How can a small protein grip a surface where greasy side chains lie among hydroxyls, amides and charges? It has to cover the nonpolar patches while giving each polar group it buries a partner in place of water. This site on bacterial 5-formyltetrahydrofolate cyclo-ligase poses that problem for an 87-residue helical minibinder.

Target sequence: MTKAEIRKLYKEKRAQLSPYALSKISAQVQALVLNSISFSSKYVSIFLPIEQQKEISTYGLLEDIMLKGGHPVLSKANFSDHSLSLYLYEHPSQLEVSSFGIPEPKYGRTILASKLDYVIVPLLALSSEGQRVGYGKGFYDRLLKQCKPDCIFIGIHLFDEFVEITDLKKDDIPLHLCFTPSGMYDFRK

Starting binder: MPDELTPEERAFWERFYDSLDPAERDQVRHPLQAILNDPELRARVIRKAREFQGRILEGLDDDELARRLIQRMHLLIAWRIEEARRR

Computed backbone of the complex, before any changes:
Amino acid sequence: MTKAEIRKLYKEKRAQLSPYALSKISAQVQALVLNSISFSSKYVSIFLPIEQQKEISTYGLLEDIMLKGGHPVLSKANFSDHSLSLYLYEHPSQLEVSSFGIPEPKYGRTILASKLDYVIVPLLALSSEGQRVGYGKGFYDRLLKQCKPDCIFIGIHLFDEFVEITDLKKDDIPLHLCFTPSGMYDFRK
Amino acid sequence: MPDELTPEERAFWERFYDSLDPAERDQVRHPLQAILNDPELRARVIRKAREFQGRILEGLDDDELARRLIQRMHLLIAWRIEEARRR
């Protein structure tokens, strides 16, 4: 399937999830992440879920990584150039919902992408080789290119299934790990 | 920065928070609010709050309880984050 066909399919699949089912799957996947990786003293980029797109929740990661001595890092989209500005998460009061319904930090200390140890990457679909289908704007491919060589790219996915992507681009950056309701996939090696 | 929860209130809301199942907990810890918009989850969380019994819940109808619950969960989570930053 092309990326465009996959986006249509998975937006439809997400639309069928009740709010309770979405929260249950989100909690399960977030728990798998927290049980598999220690983030203590690590800088971790964490996206804020866009509610109208039924994205997997990340508020458990945000809270629990902070409580366990990690350093969550929030992102704010710049739609003019499809870049992400990074802000250290220090308090819930930093968060707001934009006029377009997009959660984002309204203030905070800036962080360079080169400081990140982990990036939690949003996705609609996942291939068996660790390629992801996102929303098609290139925000995360741009961020991941700026990360240090040993930074780990982690997907969190609502569905335990793979797609075949027929229109991969050479600039597409694959994930290292992805967590689904069934467990963790490691695409390194 | 001072929090608005007394130690007694904090202990109550912490026990309540810990009693929620993972889906319910994910809904109430949303810092941007309004997670109780789903009628099924709202009803489940309100029912659990009523079962916890406390003077701070007395006399509240379900709408007032939902508003109070969300406000208090936000205060609890902020306090927990502030405590973690102090360490």

All structures and outcomes here are computed predictions, untested by experiment.

## Candidate 1: D26E and H30L

Binder D26, in helix 2, hydrogen-bonds to target Q30 and S57, while H30 in the following binder loop rests on target Y59. What do D26E and H30L do?

The pair is predicted to strengthen binding and becomes the running best. E26 keeps both bonds, packs against target S57 and hydrogen-bonds to the backbone of Y59 and G60. Binder L30 still meets target Y59. Among other shifts, binder D21 gains a hydrogen bond to target Y20, and binder Q27 loses one to target S23. Glutamate's extra reach plausibly helps, though neither substitution is tested alone.

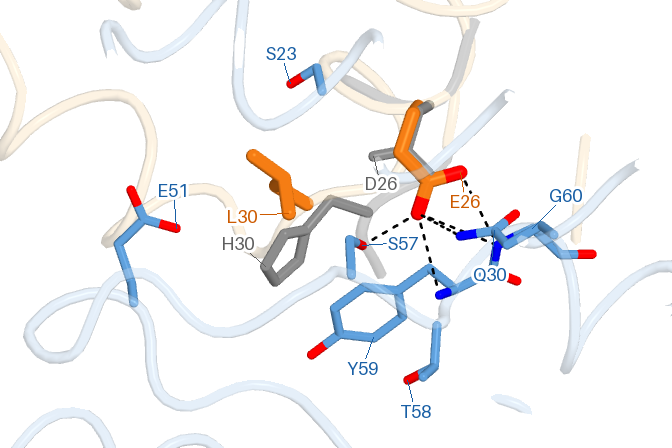
D26E and H30L near target Q30, S57, Y59 and G60, with old side chains gray, new ones orange and target residues blue. Throughout, dashed lines are the polar contacts of just the one model drawn; some don't hold up in repeat predictions, and the text doesn't count them.

## Candidate 2: I81L

In binder helix 5, I81 lies against target M66 and P92. Can its isomer stand in, as I81L?

Predicted binding weakens sharply, and no reliable pose emerges. Leucine is similarly greasy but branches farther from the backbone, so this patch probably selects for shape.

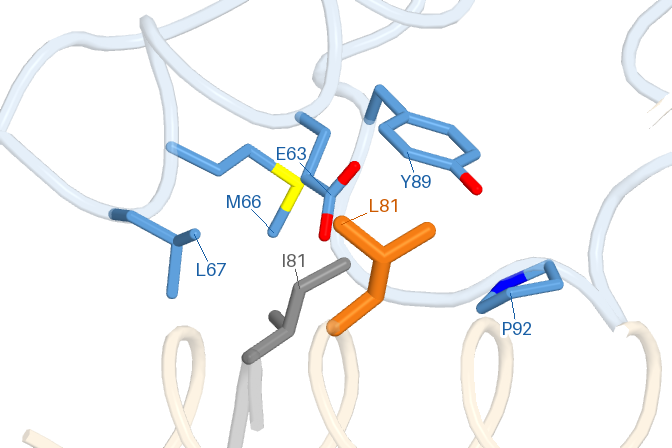
I81L beside target M66, Y89 and P92.

## Candidate 3: D38S and E40Q

Binder loop residue D38 grazes target P19, which binder E40 in helix 4 also contacts. What follows from removing their charges with D38S and E40Q?

Predicted binding is essentially unchanged, and the running best stays. Both new residues meet P19 much as before, suggesting that these contacts do not depend on charge.

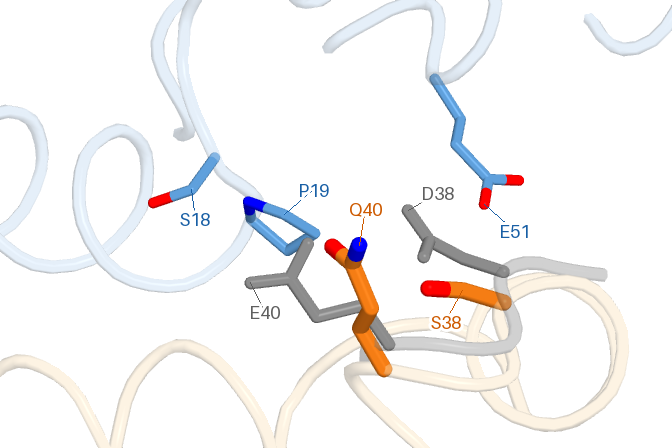
D38S and E40Q with target S18, P19 and E51.

## Candidate 4: I35L and L41F

Binder I35, in helix 3, has no lasting target contact, and binder L41, in helix 4, only brushes target P19. How do I35L and L41F fare?

Together they are predicted to strengthen binding, and both join the running best. Neither new residue steadily touches the target. Elsewhere, binder E26, D38 and R85 gain packing on target S23, P19 and E90 respectively, while other contacts lapse. Repacking within the binder is possible, but the contacts do not settle the cause.

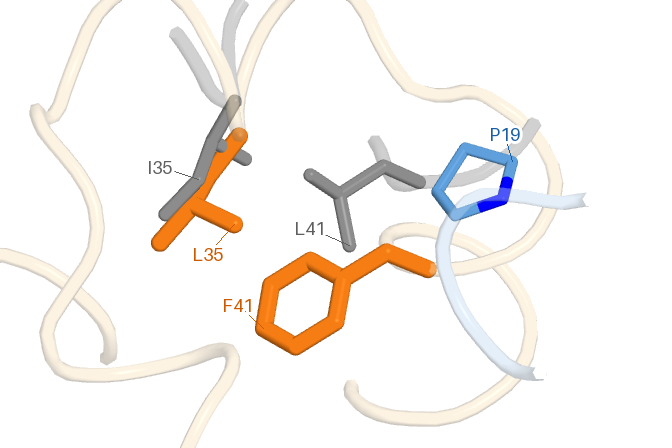
I35L and L41F with target P19.

## Candidate 5: E26Y and R80G

Binder E26 bonds to target Q30, S57 and the backbone of Y59 and G60. Binder R80, in helix 5, lightly touches target E63 and L67. What happens with E26Y and R80G?

They are predicted to weaken binding greatly, leaving the binder's placement uncertain. Tyrosine probably cannot reproduce the carboxylate's bonds, and glycine tends to destabilize helices. Either could be responsible.

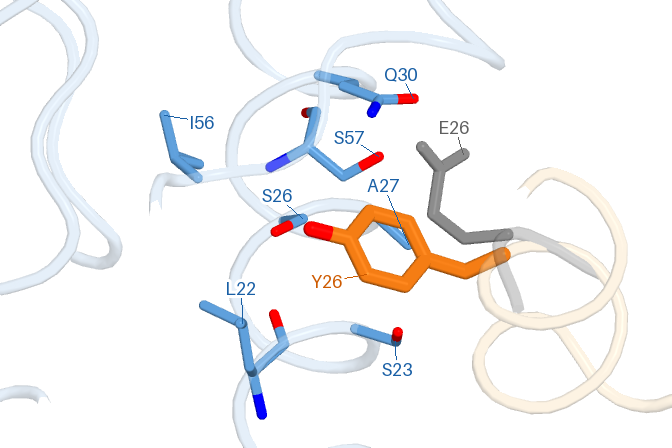
E26Y laid onto the earlier design's pose, near target S23, Q30 and S57.

## Candidate 6: Q27L and I81V

Binder Q27, in helix 2, sits against target Y20 and S23, and binder I81 against target M66 and P92. What is the effect of Q27L with I81V?

A large weakening of binding is predicted. L27 only skims S23, although V81 retains both partners. Binder E26 loses its bond to the target Y59 backbone, and binder D21 its packing on target Y20. This suggests a disturbance around helix 2, but the smaller valine may also contribute.

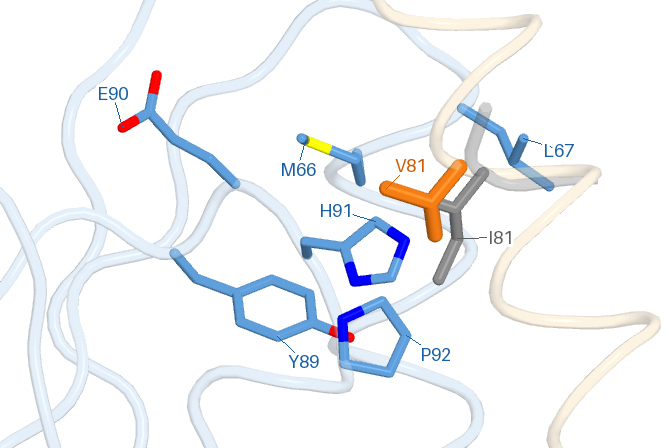
I81V among target M66, Y89 and P92.

## Candidate 7: A23K and A78I

Binder A23, in helix 2, nestles against target Y20, S23 and K24, while binder A78, in helix 5, just reaches target P92. What comes of enlarging them with A23K and A78I?

Modelled binding weakens severely, with no dependable arrangement of the complex. Either side chain might crowd the interface, and the lysine could also repel target K24.

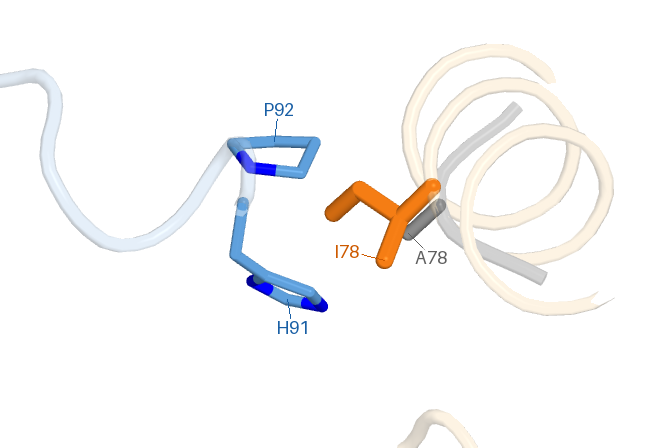
A78I laid onto the earlier design's pose, beside target H91 and P92.

## Candidate 8: E24D and E82F

Binder E24, in helix 2, grazes target Y20. Binder E82, in helix 5, packs against and hydrogen-bonds to target H91. How does binding respond to E24D and E82F?

It is predicted to weaken greatly. D24 still grazes Y20, but F82 finds no steady partner and the binder shifts. Losing the bond to H91 is a plausible cause, though the pairing prevents a firm assignment.

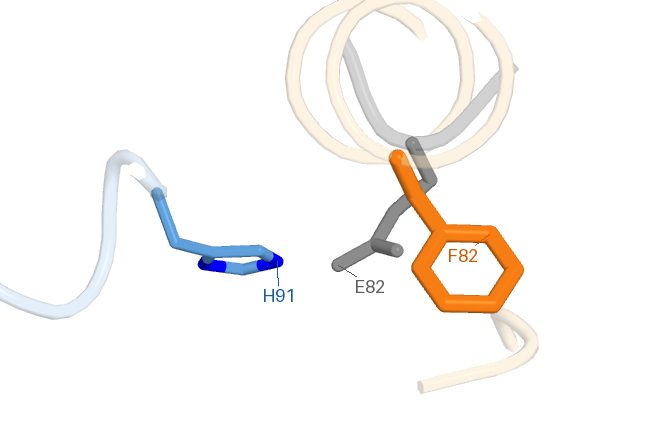
E82F with target H91.

## Candidate 9: A34V and R80H

Binder A34, in helix 3, contacts target E51, and binder R80 brushes target E63 and L67. Where do A34V and R80H lead?

This candidate is predicted to weaken binding substantially. V34 stays on E51, whereas H80 loses E63. The bond from binder E82 to target H91 also disappears. Histidine, shorter and mostly neutral, may suit the acidic E63 less well than arginine, although valine could share the blame.

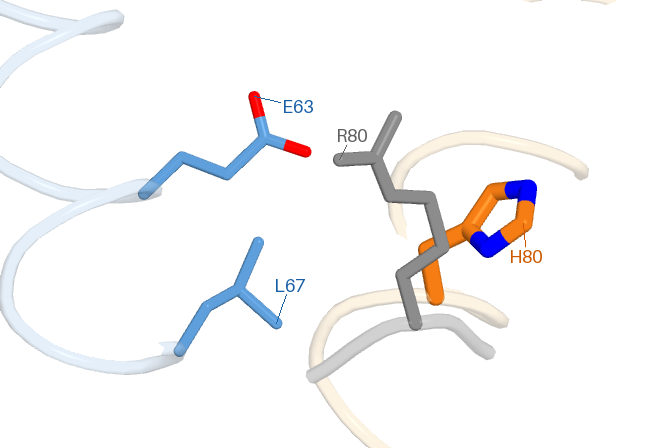
R80H near target E63 and L67.

## Candidate 10: E26D and I81F

Binder E26 reaches the target backbone at Y59 and G60, and binder I81 covers target M66 and P92. What if E26D shortens one while I81F enlarges the other?

Computed binding weakens steeply, and the pose cannot be trusted. Aspartate may fall short of that backbone, and the aromatic ring may fit poorly where isoleucine sits.

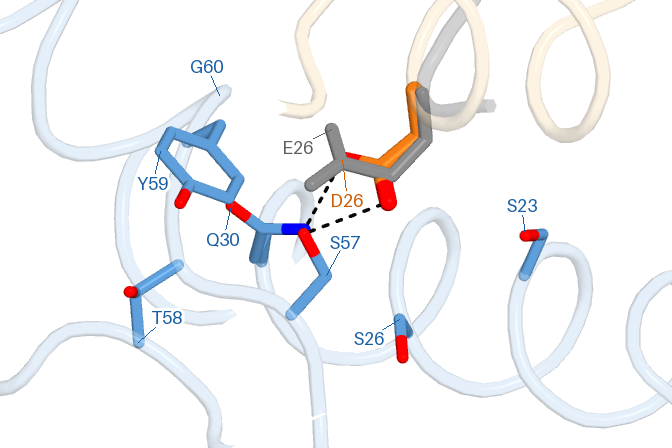
E26D with target Q30, S57, Y59 and G60.

## Candidate 11: Q27S

Binder Q27 leans on target Y20 and S23. What does Q27S, smaller but still polar, do alone?

This substitution is predicted to weaken binding drastically, and no clear docking position results. Glutamine's reach and amide may both matter, a reading consistent with the earlier leucine candidate.

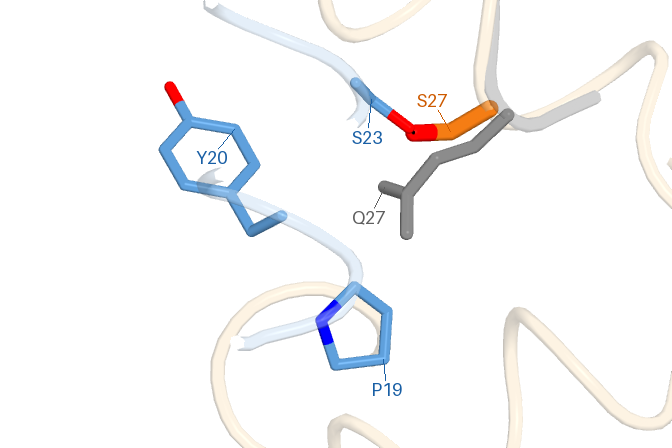
Q27S beside target P19, Y20 and S23.

## Candidate 12: R29D and I81A

Binder R29, in helix 2, lies on target Y59 and forms a salt bridge with target E63. Binder I81 meets target M66 and P92. What should R29D with I81A do?

The prediction is greatly weakened binding, without a credible pose. Aspartate would probably repel E63, and alanine would leave nonpolar surface uncovered. Their separate costs are unknown.

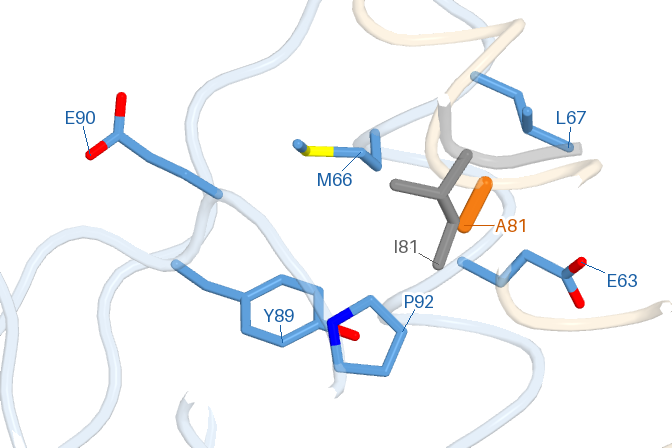
I81A laid onto the earlier design's pose, near target M66, Y89 and P92.

## Candidate 13: R29Q and R85K

Binder R29 pairs with target E63. Binder R85, in helix 5, contacts target M66 and holds target E90 through a salt bridge and a backbone hydrogen bond. How do R29Q and R85K compare?

They are predicted to weaken binding, though less severely than the previous pair. Q29 stays on target Y59 and hydrogen-bonds to E63, and K85 preserves the packing and backbone bond. Both salt bridges vanish, which likely accounts for the decline.

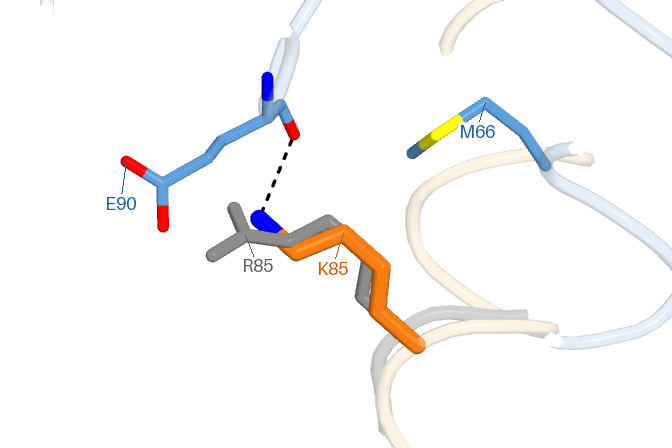
R85K with target M66 and E90.

## Candidate 14: E26D and A78S

Binder E26 bonds to the target's Y59 and G60 backbone, while binder A78 skims target P92. What results from E26D with A78S?

Binding is predicted to weaken sharply, and the pose is unresolved. Both candidates containing E26D fare badly, which points toward side-chain length, but neither isolates it.

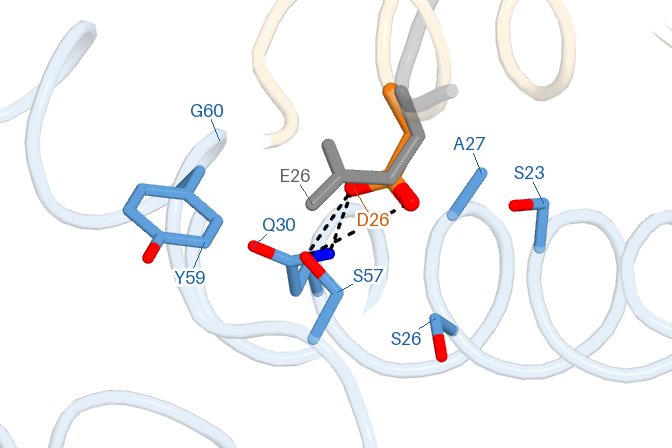
E26D near target S23, Q30, S57, Y59 and G60.

## Candidate 15: L32K

In the running best, binder L32 of helix 3 makes no persistent target contact. Does L32K matter?

It is predicted to strengthen binding and is carried forward. K32 also lacks a steady partner, while binder I81 gains contact with target Y89. Lysine may suit a water-facing position, but no direct contact explains the gain.

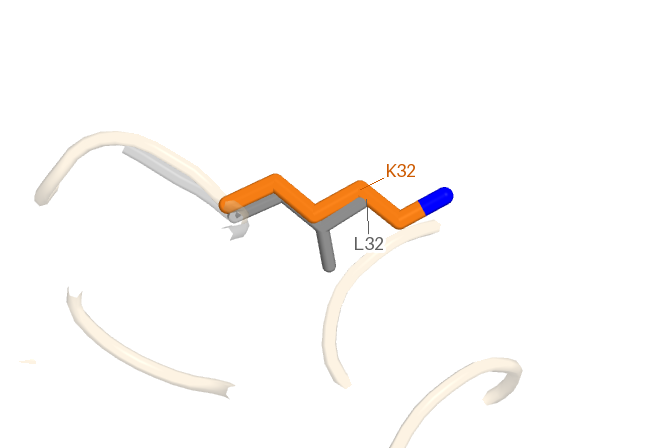
L32K, with no target residue close enough to draw.

## What the predictions favor

The overall best, candidate 15, carries D26E, H30L, L32K, I35L and L41F, which together are predicted to strengthen binding greatly over the start.

Final binder: MPDELTPEERAFWERFYDSLDPAEREQVRLPKQALLNDPEFRARVIRKAREFQGRILEGLDDDELARRLIQRMHLLIAWRIEEARRR

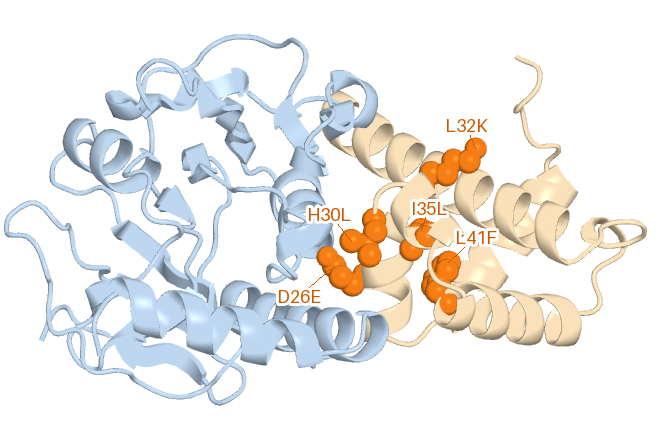
The final complex, with the target pale blue, the binder pale orange and side chains that differ from the start as orange spheres.

The predictions favor an interface carried mainly by binder helices 2 and 5. On helix 2, they favor glutamate at 26 to reach the target's Y59 and G60 backbone, glutamine at 27 against target Y20 and S23, and arginine at 29 opposite target E63. On helix 5, they favor isoleucine at 81 over target M66, Y89 and P92, with arginines at 80 and 85 near the target's acids and glutamate at 82. Of these, only positions 27 and 81 are tested by single substitutions, so the rest are more tentative.

Binder L30, K32, L35 and F41 are worth retaining, although only L30 steadily touches the target. The predictions argue against shrinking binder Q27 to serine or reshaping I81 and, less directly, against shortening E26, enlarging A23 and A78, or removing the positive charges that face target E63 and E90.